User: The target is the bacterial CRISPR system Cms protein Csm2.

Target sequence: MRQQRGQQVTVNPDEVKQIVRNANYELLVRQAEVWGVELERQGLRMAQIRRVFGEVKRLTMRWEPIRLRMLRPKLAYIASRAGRGGQMLRDILTPGIDAVFDETSDDAEQQQRFKVLADFFEALLAYFYAAERQGGRGQ

Starting nanobody: QVQLVESGGGLVQPGRSLRLSCAASGYTISDYFVAWYRQAPGKQRELVASINSFGFTIYADSVKGRFTISRDNGKNTVYLQMNSLKPEDTAVYYCNVISDDYWGQGTQVTVSS

This is the structural model for those sequences.
Amino acid sequence: MRQQRGQQVTVNPDEVKQIVRNANYELLVRQAEVWGVELERQGLRMAQIRRVFGEVKRLTMRWEPIRLRMLRPKLAYIASRAGRGGQMLRDILTPGIDAVFDETSDDAEQQQRFKVLADFFEALLAYFYAAERQGGRGQ
Amino acid sequence: QVQLVESGGGLVQPGRSLRLSCAASGYTISDYFVAWYRQAPGKQRELVASINSFGFTIYADSVKGRFTISRDNGKNTVYLQMNSLKPEDTAVYYCNVISDDYWGQGTQVTVSS
């Protein structure tokens, strides 16, 4: 009798869209734990993710929708250089960015959806850090 | 240069409370995503709680309803209020500013009879 294989962690873009469009914070935290740990396991490094986080943080301080749209090609570039972890990051965030703009042209609604996406990315990072090898203090 | 100093740990009996502090210098902590992690010997590090610049918080399931993360921007400090402590909360607790690779030195919390 063959032993059943363990489940692979995959990104379901419909779940990402549900999180962002519906402000589904229960699903947000659950998936951030699963995918944040998997990003680390897939070899994503902090230096690779830091550039993306810097852009997201800038947008939380000043909402500029064109700058969020321009993050899509930056994610594609990072994915081409960062192996499986970078591809997974793109596969999470690209549908998240698309969900900000999907089926709405109202700027206030888009901004509110972006806030959910930013919360999701920060949750991903929190769980990624929990899984990462312990770093020392910078001193 | 950033410095993070954790404090407030100690030895307490089950059911008691502690408040941990994470004081920052070199940063304005309110602009950052800050988290408390814990690690017991031989165990993987675990996210305990986090708070972002919007006030969005995350808690581990094992601490929900017992622990509260908060921020005092006037003191440039993030707190972790830990109520109803249990032996399984025993660990070194660390705070971290998530976008950077800086960790505090940690503070030991021991919950034992």
């Amino acid at each position: 009798m063959r032993q059943q294989r363990g489940q692979q962690v995959t990104v379901n873009p419909d779940e990402v869209k549900q999180i962002v469009r519906n402000a589904n914070y229960e699903l947000l935290v659950r998936q951030a734990e699963v995918w944040g740990v998997e990003l680390e396991r897939q070899g994503l490094r902090m230096a690779q993710i830091r550039r993306v986080f810097g852009e997201v943080k800038r947008l939380t301080m000043r909402w500029e929708p064109i700058r969020l749209r321009m993050l899509r090609p930056k994610l594609a570039y990072i994915a081409s250089r960062a192996g499986r972890g970078g591809q997974m990051l793109r596969d999470i965030l690209t549908p998240g960015i698309d969900a900000v703009f999907d089926e709405t042209s109202d700027d206030a609604e888009q901004q509110q959806r972006f806030k959910v996406l930013a919360d999701f990315f920060e949750a991903l990072l929190a769980y990624f850090y929990a899984a990462e090898r312990q770093g020392g203090r910078g001193q | 240069q950033v410095q993070l100093v954790e404090s407030g740990g100690g030895l307490v009996q089950p059911g008691r409370s502690l408040r941990l502090s994470c004081a920052a210098s070199g940063y304005t902590i309110s602009d950052y995503f800050v988290a408390w992690y814990r690690q017991a010997p031989g165990k993987q590090r675990e996210l305990v709680a986090s708070i972002n610049s919007f006030g969005f918080t995350i808690y581990a399931d094992s601490v929900k309803g017992r622990f509260t993360i908060s921020r005092d921007n006037g003191k440039n400090t993030v707190y972790l209020q830990m109520n109803s402590l249990k032996p399984e909360d025993t660990a070194v607790y660390y705070c971290n500013v998530i976008s950077d690779d800086y960790w505090g030195q940690g503070t030991q919390v021991t919950v034992s009879s």

All structures and outcomes discussed here are computed predictions, and none is a measurement.

What does Y32->D + F33->W do to the nanobody in the first trial?

Reply: It makes a poorer predicted binder. In CDR1, D32 forms a salt bridge with target K57, and W33 hydrogen-bonds to target E122. However, the binder's D31 loses its backbone hydrogen bond to K57, and its N52 loses contact with E122. The bulky tryptophan may disturb its neighbours. The starting design remains the baseline.

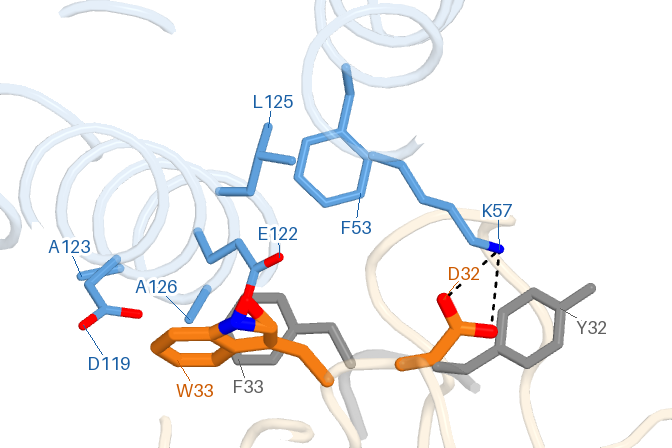
Y32->D + F33->W near target K57 and E122, with old side chains gray, new ones orange and target residues blue. Throughout, dashed lines are the polar contacts of just the one model drawn; some don't hold up in repeat predictions, and the text doesn't count them.

User: What about Y32->E + F54->R + S99->I?

Reply: This is a better predicted binder and becomes the baseline. E32 forms a salt bridge with target K57, which the tyrosine only grazed. In CDR2, R54 trades packing against target T60 and K115 for salt bridges to D119 and E122. In CDR3, I99 keeps serine's contacts with target R50 and F53. Matching charges plausibly helps, though no single change is isolated.

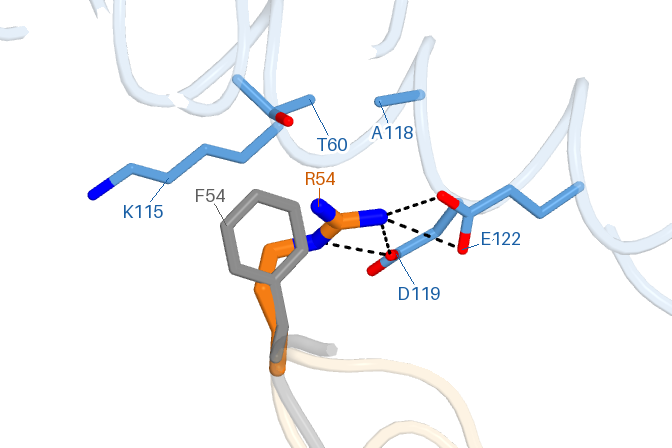
F54->R beside target T60, K115, D119 and E122.

User: And if E32->Y + R54->F reverses two of those changes?

Reply: The result is a poorer predicted binder. Y32 rests against target K57 and F54 returns to target T60 and K115, but their salt bridges are gone. Since I99 is still present, the charged pair appears useful in its own right, and the baseline keeps both.

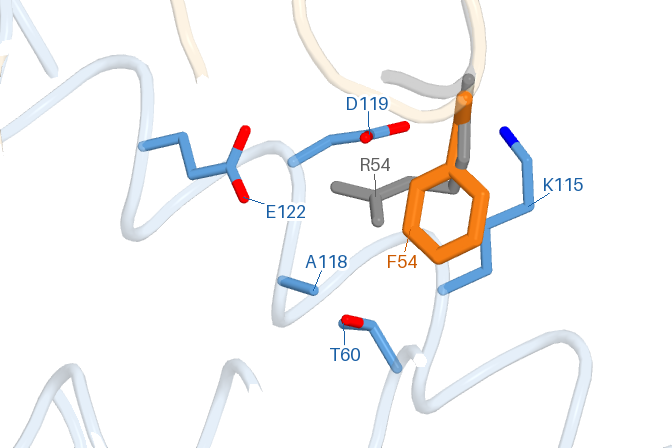
R54->F among target T60, K115, D119 and E122.

User: How does F33->W + N52->G fare?

Reply: It yields a poorer predicted binder and is dropped. W33 reaches target F53 and F121 and hydrogen-bonds to E122. Glycine, lacking a side chain, gives up asparagine's hydrogen bonds from CDR2 to target D119 and E122, and binder R54 loses its bridge to E122. Those losses may outweigh the larger ring's packing.

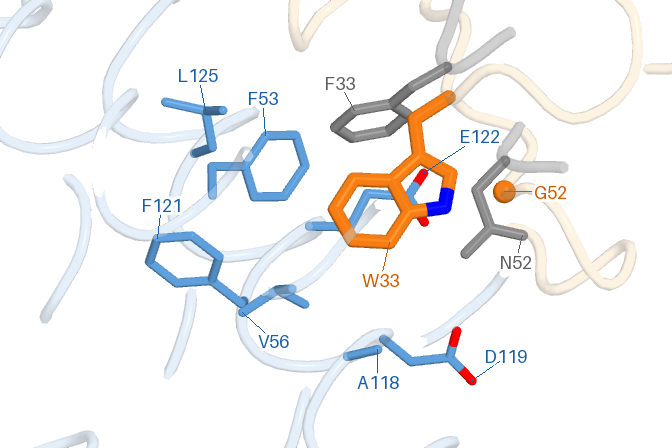
F33->W + N52->G with target F53, D119, F121 and E122.

User: What comes of F33->L + I58->L?

Reply: A better predicted binder, so both leucines carry forward. L33 stays against target E122 but leaves A126, while L58 in CDR2 covers target V29, A123 and Y127 as isoleucine did. Binder R54 gains hydrogen bonds to target T60 and the A118 backbone, though other contacts lapse. A smaller residue at 33 may let the loops settle differently.

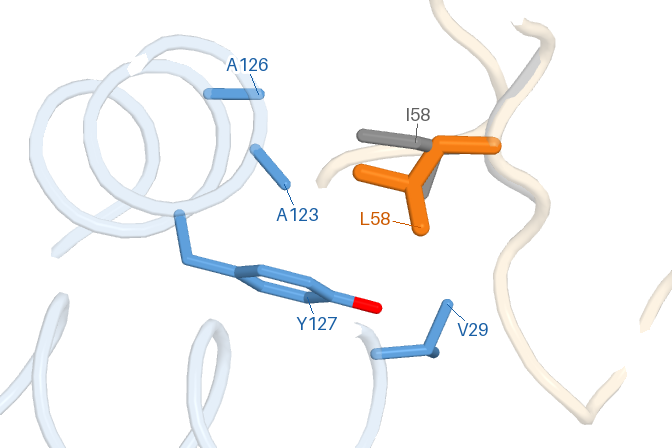
I58->L against target V29, A123 and Y127.

User: What does L33->H do?

Reply: It leaves a comparable predicted binder, and L33 stays. Histidine lies against target E122 just as leucine does, while framework contacts shift, with binder L47 moving from target A126 to A130. Position 33 seems to tolerate some polarity.

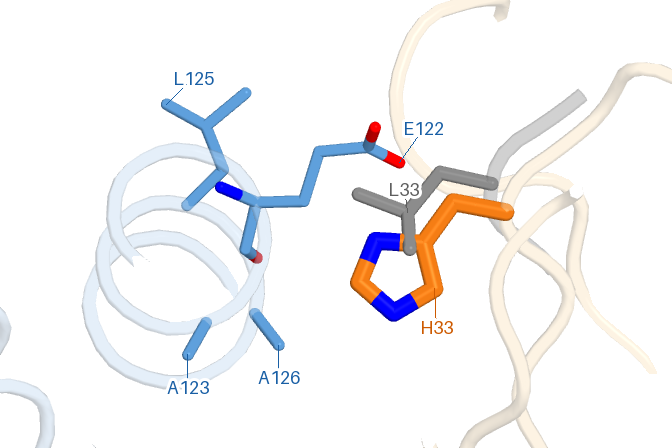
L33->H next to target E122 and A126.

User: How about F56->N + L58->R + I98->T?

Reply: That variant is a far poorer predicted binder and is discarded. It cannot be placed reliably on the target, so its contacts are unknown. In the baseline, F56 packs against target Y25, L28 and D119, L58 against V29, A123 and Y127, and I98 against A126 and Y129. Polar replacements probably suit these largely hydrophobic surfaces badly.

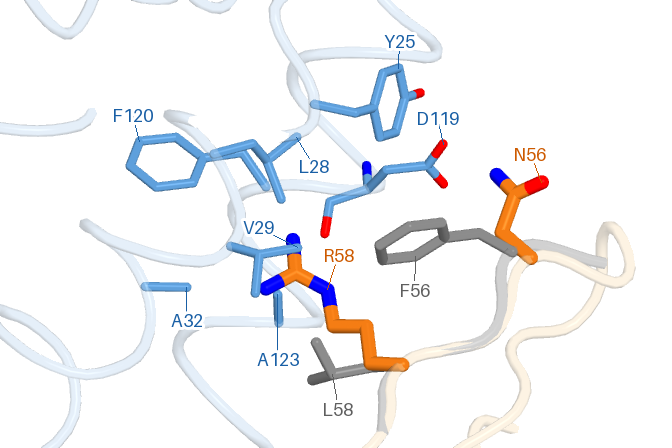
F56->N + L58->R overlaid on the baseline's pose, near target Y25, L28, V29 and A123.

User: What happens with F56->Y + N96->D + I99->Y?

Reply: The predicted binder is neither better nor poorer, so the baseline stands. Y56 keeps target Y25 and D119, D96 in CDR3 adds a salt bridge to target R133, and Y99 reaches target K57, E122 and L125. Position 99 loses its backbone hydrogen bond to target R50, however, and binder R54 lets go of target T60 and A118. Gains and losses may cancel.

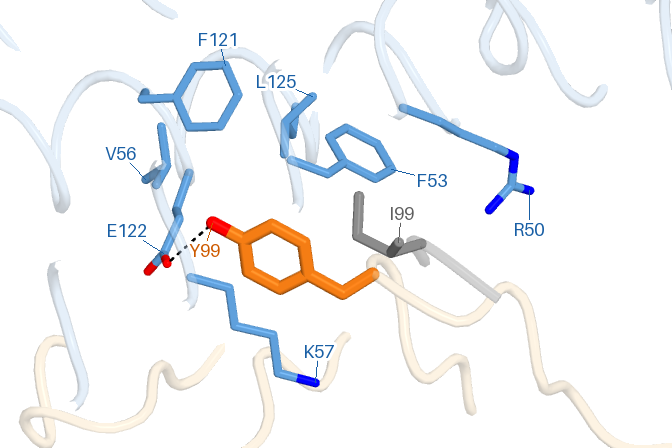
I99->Y amid target R50, F53, K57, E122 and L125.

User: And N52->L on its own?

Reply: This change gives a better predicted binder and joins the baseline. Asparagine's hydrogen bond to target D119 gives way to leucine packing across D119, E122 and A123, while the binder's neighbouring S53 gains hydrogen bonds to E122. Even acidic side chains have nonpolar stems, and leucine may fit against these while serine satisfies a charged tip.

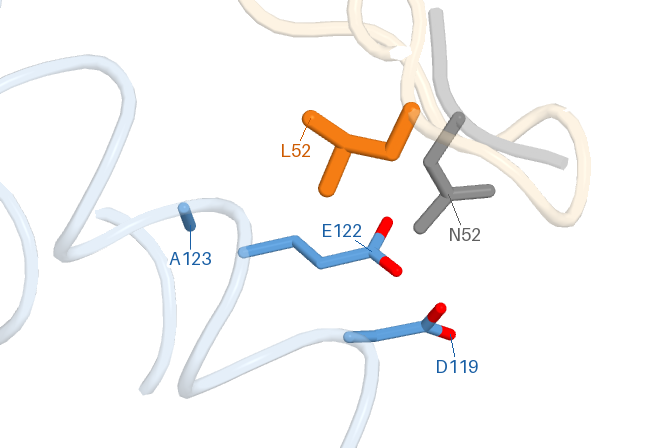
N52->L facing target D119, E122 and A123.

User: What is the effect of I99->L?

Reply: The two are similar as predicted binders, and I99 is retained. Leucine preserves the backbone hydrogen bond to target R50 and the packing against F53 and L125, so where the side chain branches seems to matter little here.

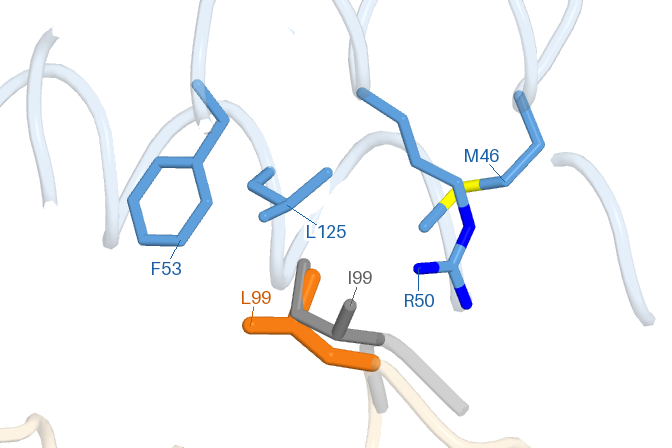
I99->L alongside target R50, F53 and L125.

User: How does the nanobody respond to S50->R + D101->L?

Reply: It becomes a much poorer predicted binder, with no dependable placement, and neither change is kept. Leucine cannot reproduce D101's salt bridge from CDR3 to target R133 or its hydrogen bond to Y129. Binder S50 in CDR2 only brushes target A126, and a long, charged arginine may not fit there. Either change could be responsible.

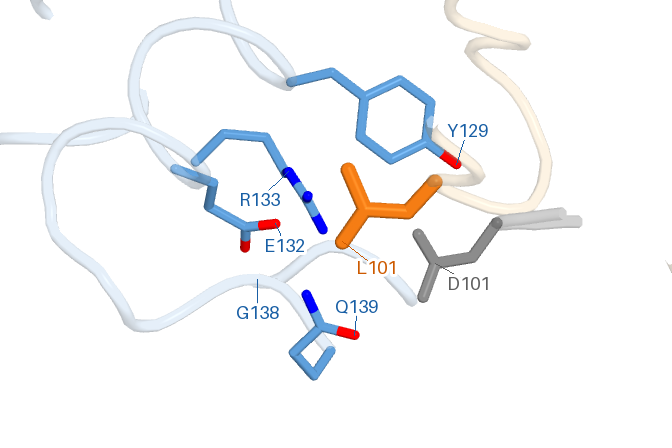
D101->L near target Y129, E132 and R133.

User: What about E32->Y + L52->N?

Reply: A far poorer predicted binder results, leaving the baseline as it is. Y32 forfeits the salt bridge to target K57. N52 hydrogen-bonds to target D119 and E122, but leucine's packing and binder S53's bonds to E122 disappear. This agrees with the trial of leucine alone at 52, and the missing charge pair may add to the cost.

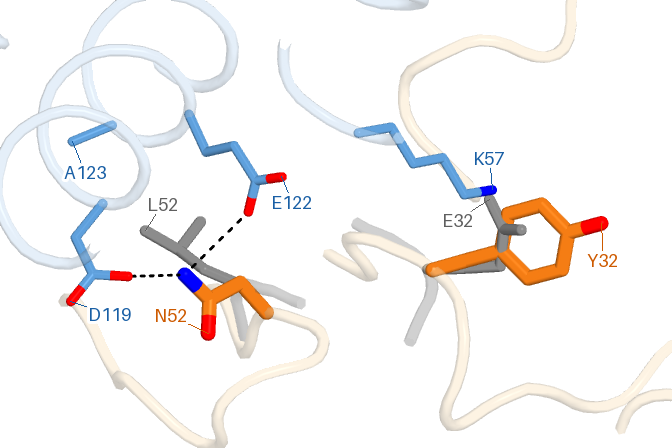
E32->Y + L52->N with target K57, D119, E122 and A123.

User: Where does S50->F + I98->D + I99->S lead?

Reply: To a much poorer predicted binder, which is set aside. Binder F50 gains packing against target A126 and A130, and D98 forms a salt bridge with target R50. Yet position 98 no longer covers target A126 and Y129, and S99 loses target F53, L125 and the backbone bond to R50. The new contacts apparently cannot replace CDR3's hydrophobic ones.

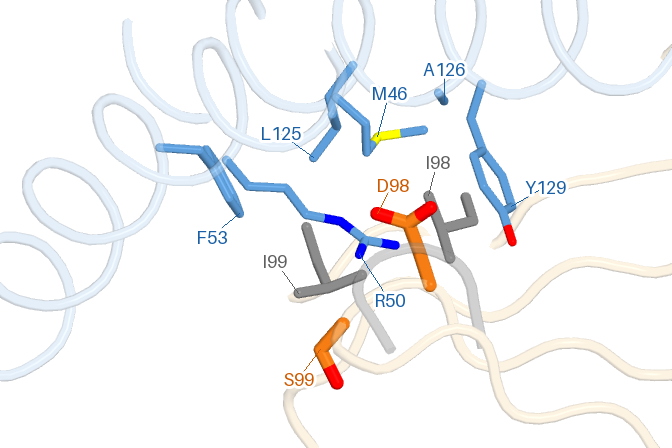
I98->D + I99->S among target R50, F53, L125, A126 and Y129.

User: And Y59->L + N96->L + I98->L?

Reply: This is about as good a predicted binder as the baseline, which stays. Y59 in CDR2 hardly reaches target Y127, so there is little to lose. L96 still lies against target Y129 without asparagine's hydrogen bond, and L98 keeps target A126 and Y129. Preserving the packing seems sufficient here.

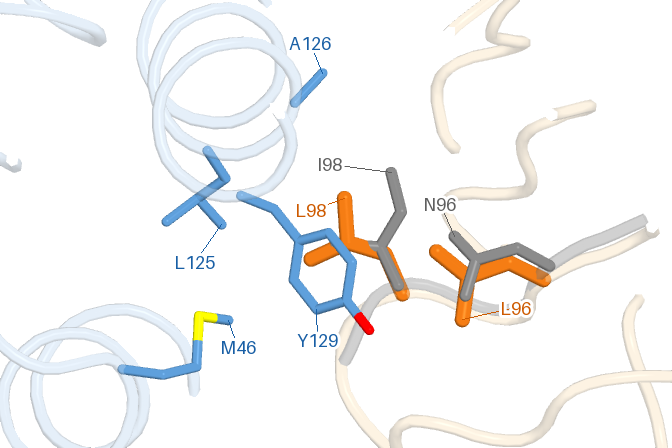
N96->L + I98->L beside target A126 and Y129.

User: What does E32->Y + L33->F + I99->L give?

Reply: It gives a far poorer predicted binder and is not adopted. Y32 touches target K57 without a salt bridge, F33 adds contact with target L125, and L99 loses it. Target Y129 also loses packing from binder Y37 and a hydrogen bond from binder N96. Because I99->L alone is neutral, the changes at 32 and 33 are likelier causes.

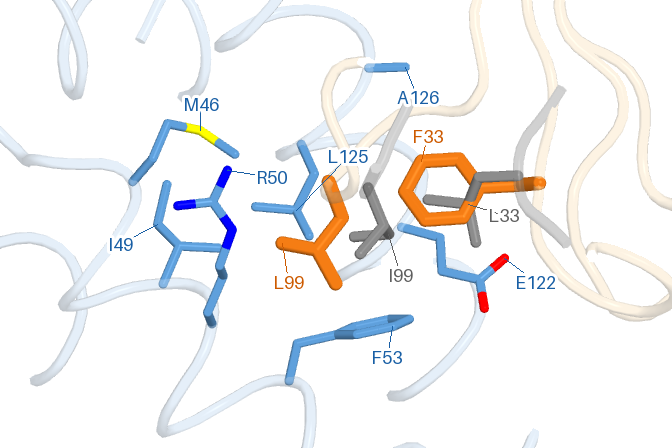
L33->F + I99->L near target R50, F53, E122 and L125.

User: Which design is best overall, and what does this target want?

Reply: The best carries Y32->E + F33->L + N52->L + F54->R + I58->L + S99->I. It is a far better predicted binder than the start, with a confidently modelled interface.

Its sequence: QVQLVESGGGLVQPGRSLRLSCAASGYTISDELVAWYRQAPGKQRELVASILSRGFTLYADSVKGRFTISRDNGKNTVYLQMNSLKPEDTAVYYCNVIIDDYWGQGTQVTVSS

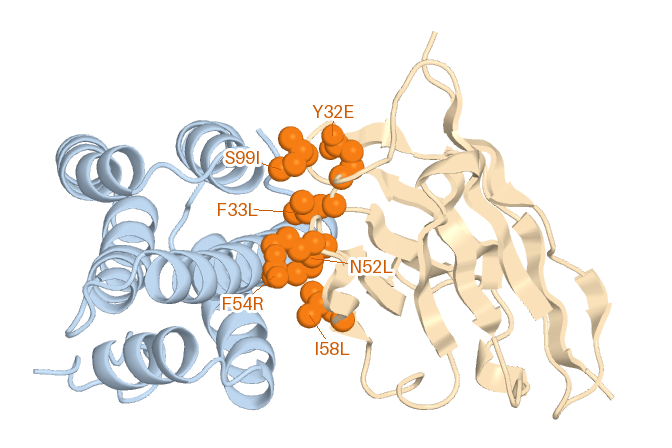
The whole final complex, with the target pale blue, the binder pale orange and side chains that differ from the start as orange spheres.

The predictions favor hydrophobic packing along the target's helices: binder L52 on target D119, E122 and A123, F56 on Y25 and V29, L58 on V29, A123 and Y127, I98 on A126 and Y129, and I99 on F53 and L125. Leucine also serves at 98 or 99. They also favor complementary charges, with binder E32, R54 and D101 facing target K57, D119 and R133 respectively, and a medium-sized residue such as leucine at binder position 33.

They disfavor asparagine in place of the binder's L52. On the less direct evidence of combined changes, they also disfavor tyrosine at 32, large aromatics at 33, bulky residues at 50, losing the charge at 101, and trading the hydrophobic side chains at 56, 58, 98 and 99 for small polar or charged ones, even when a new salt bridge forms.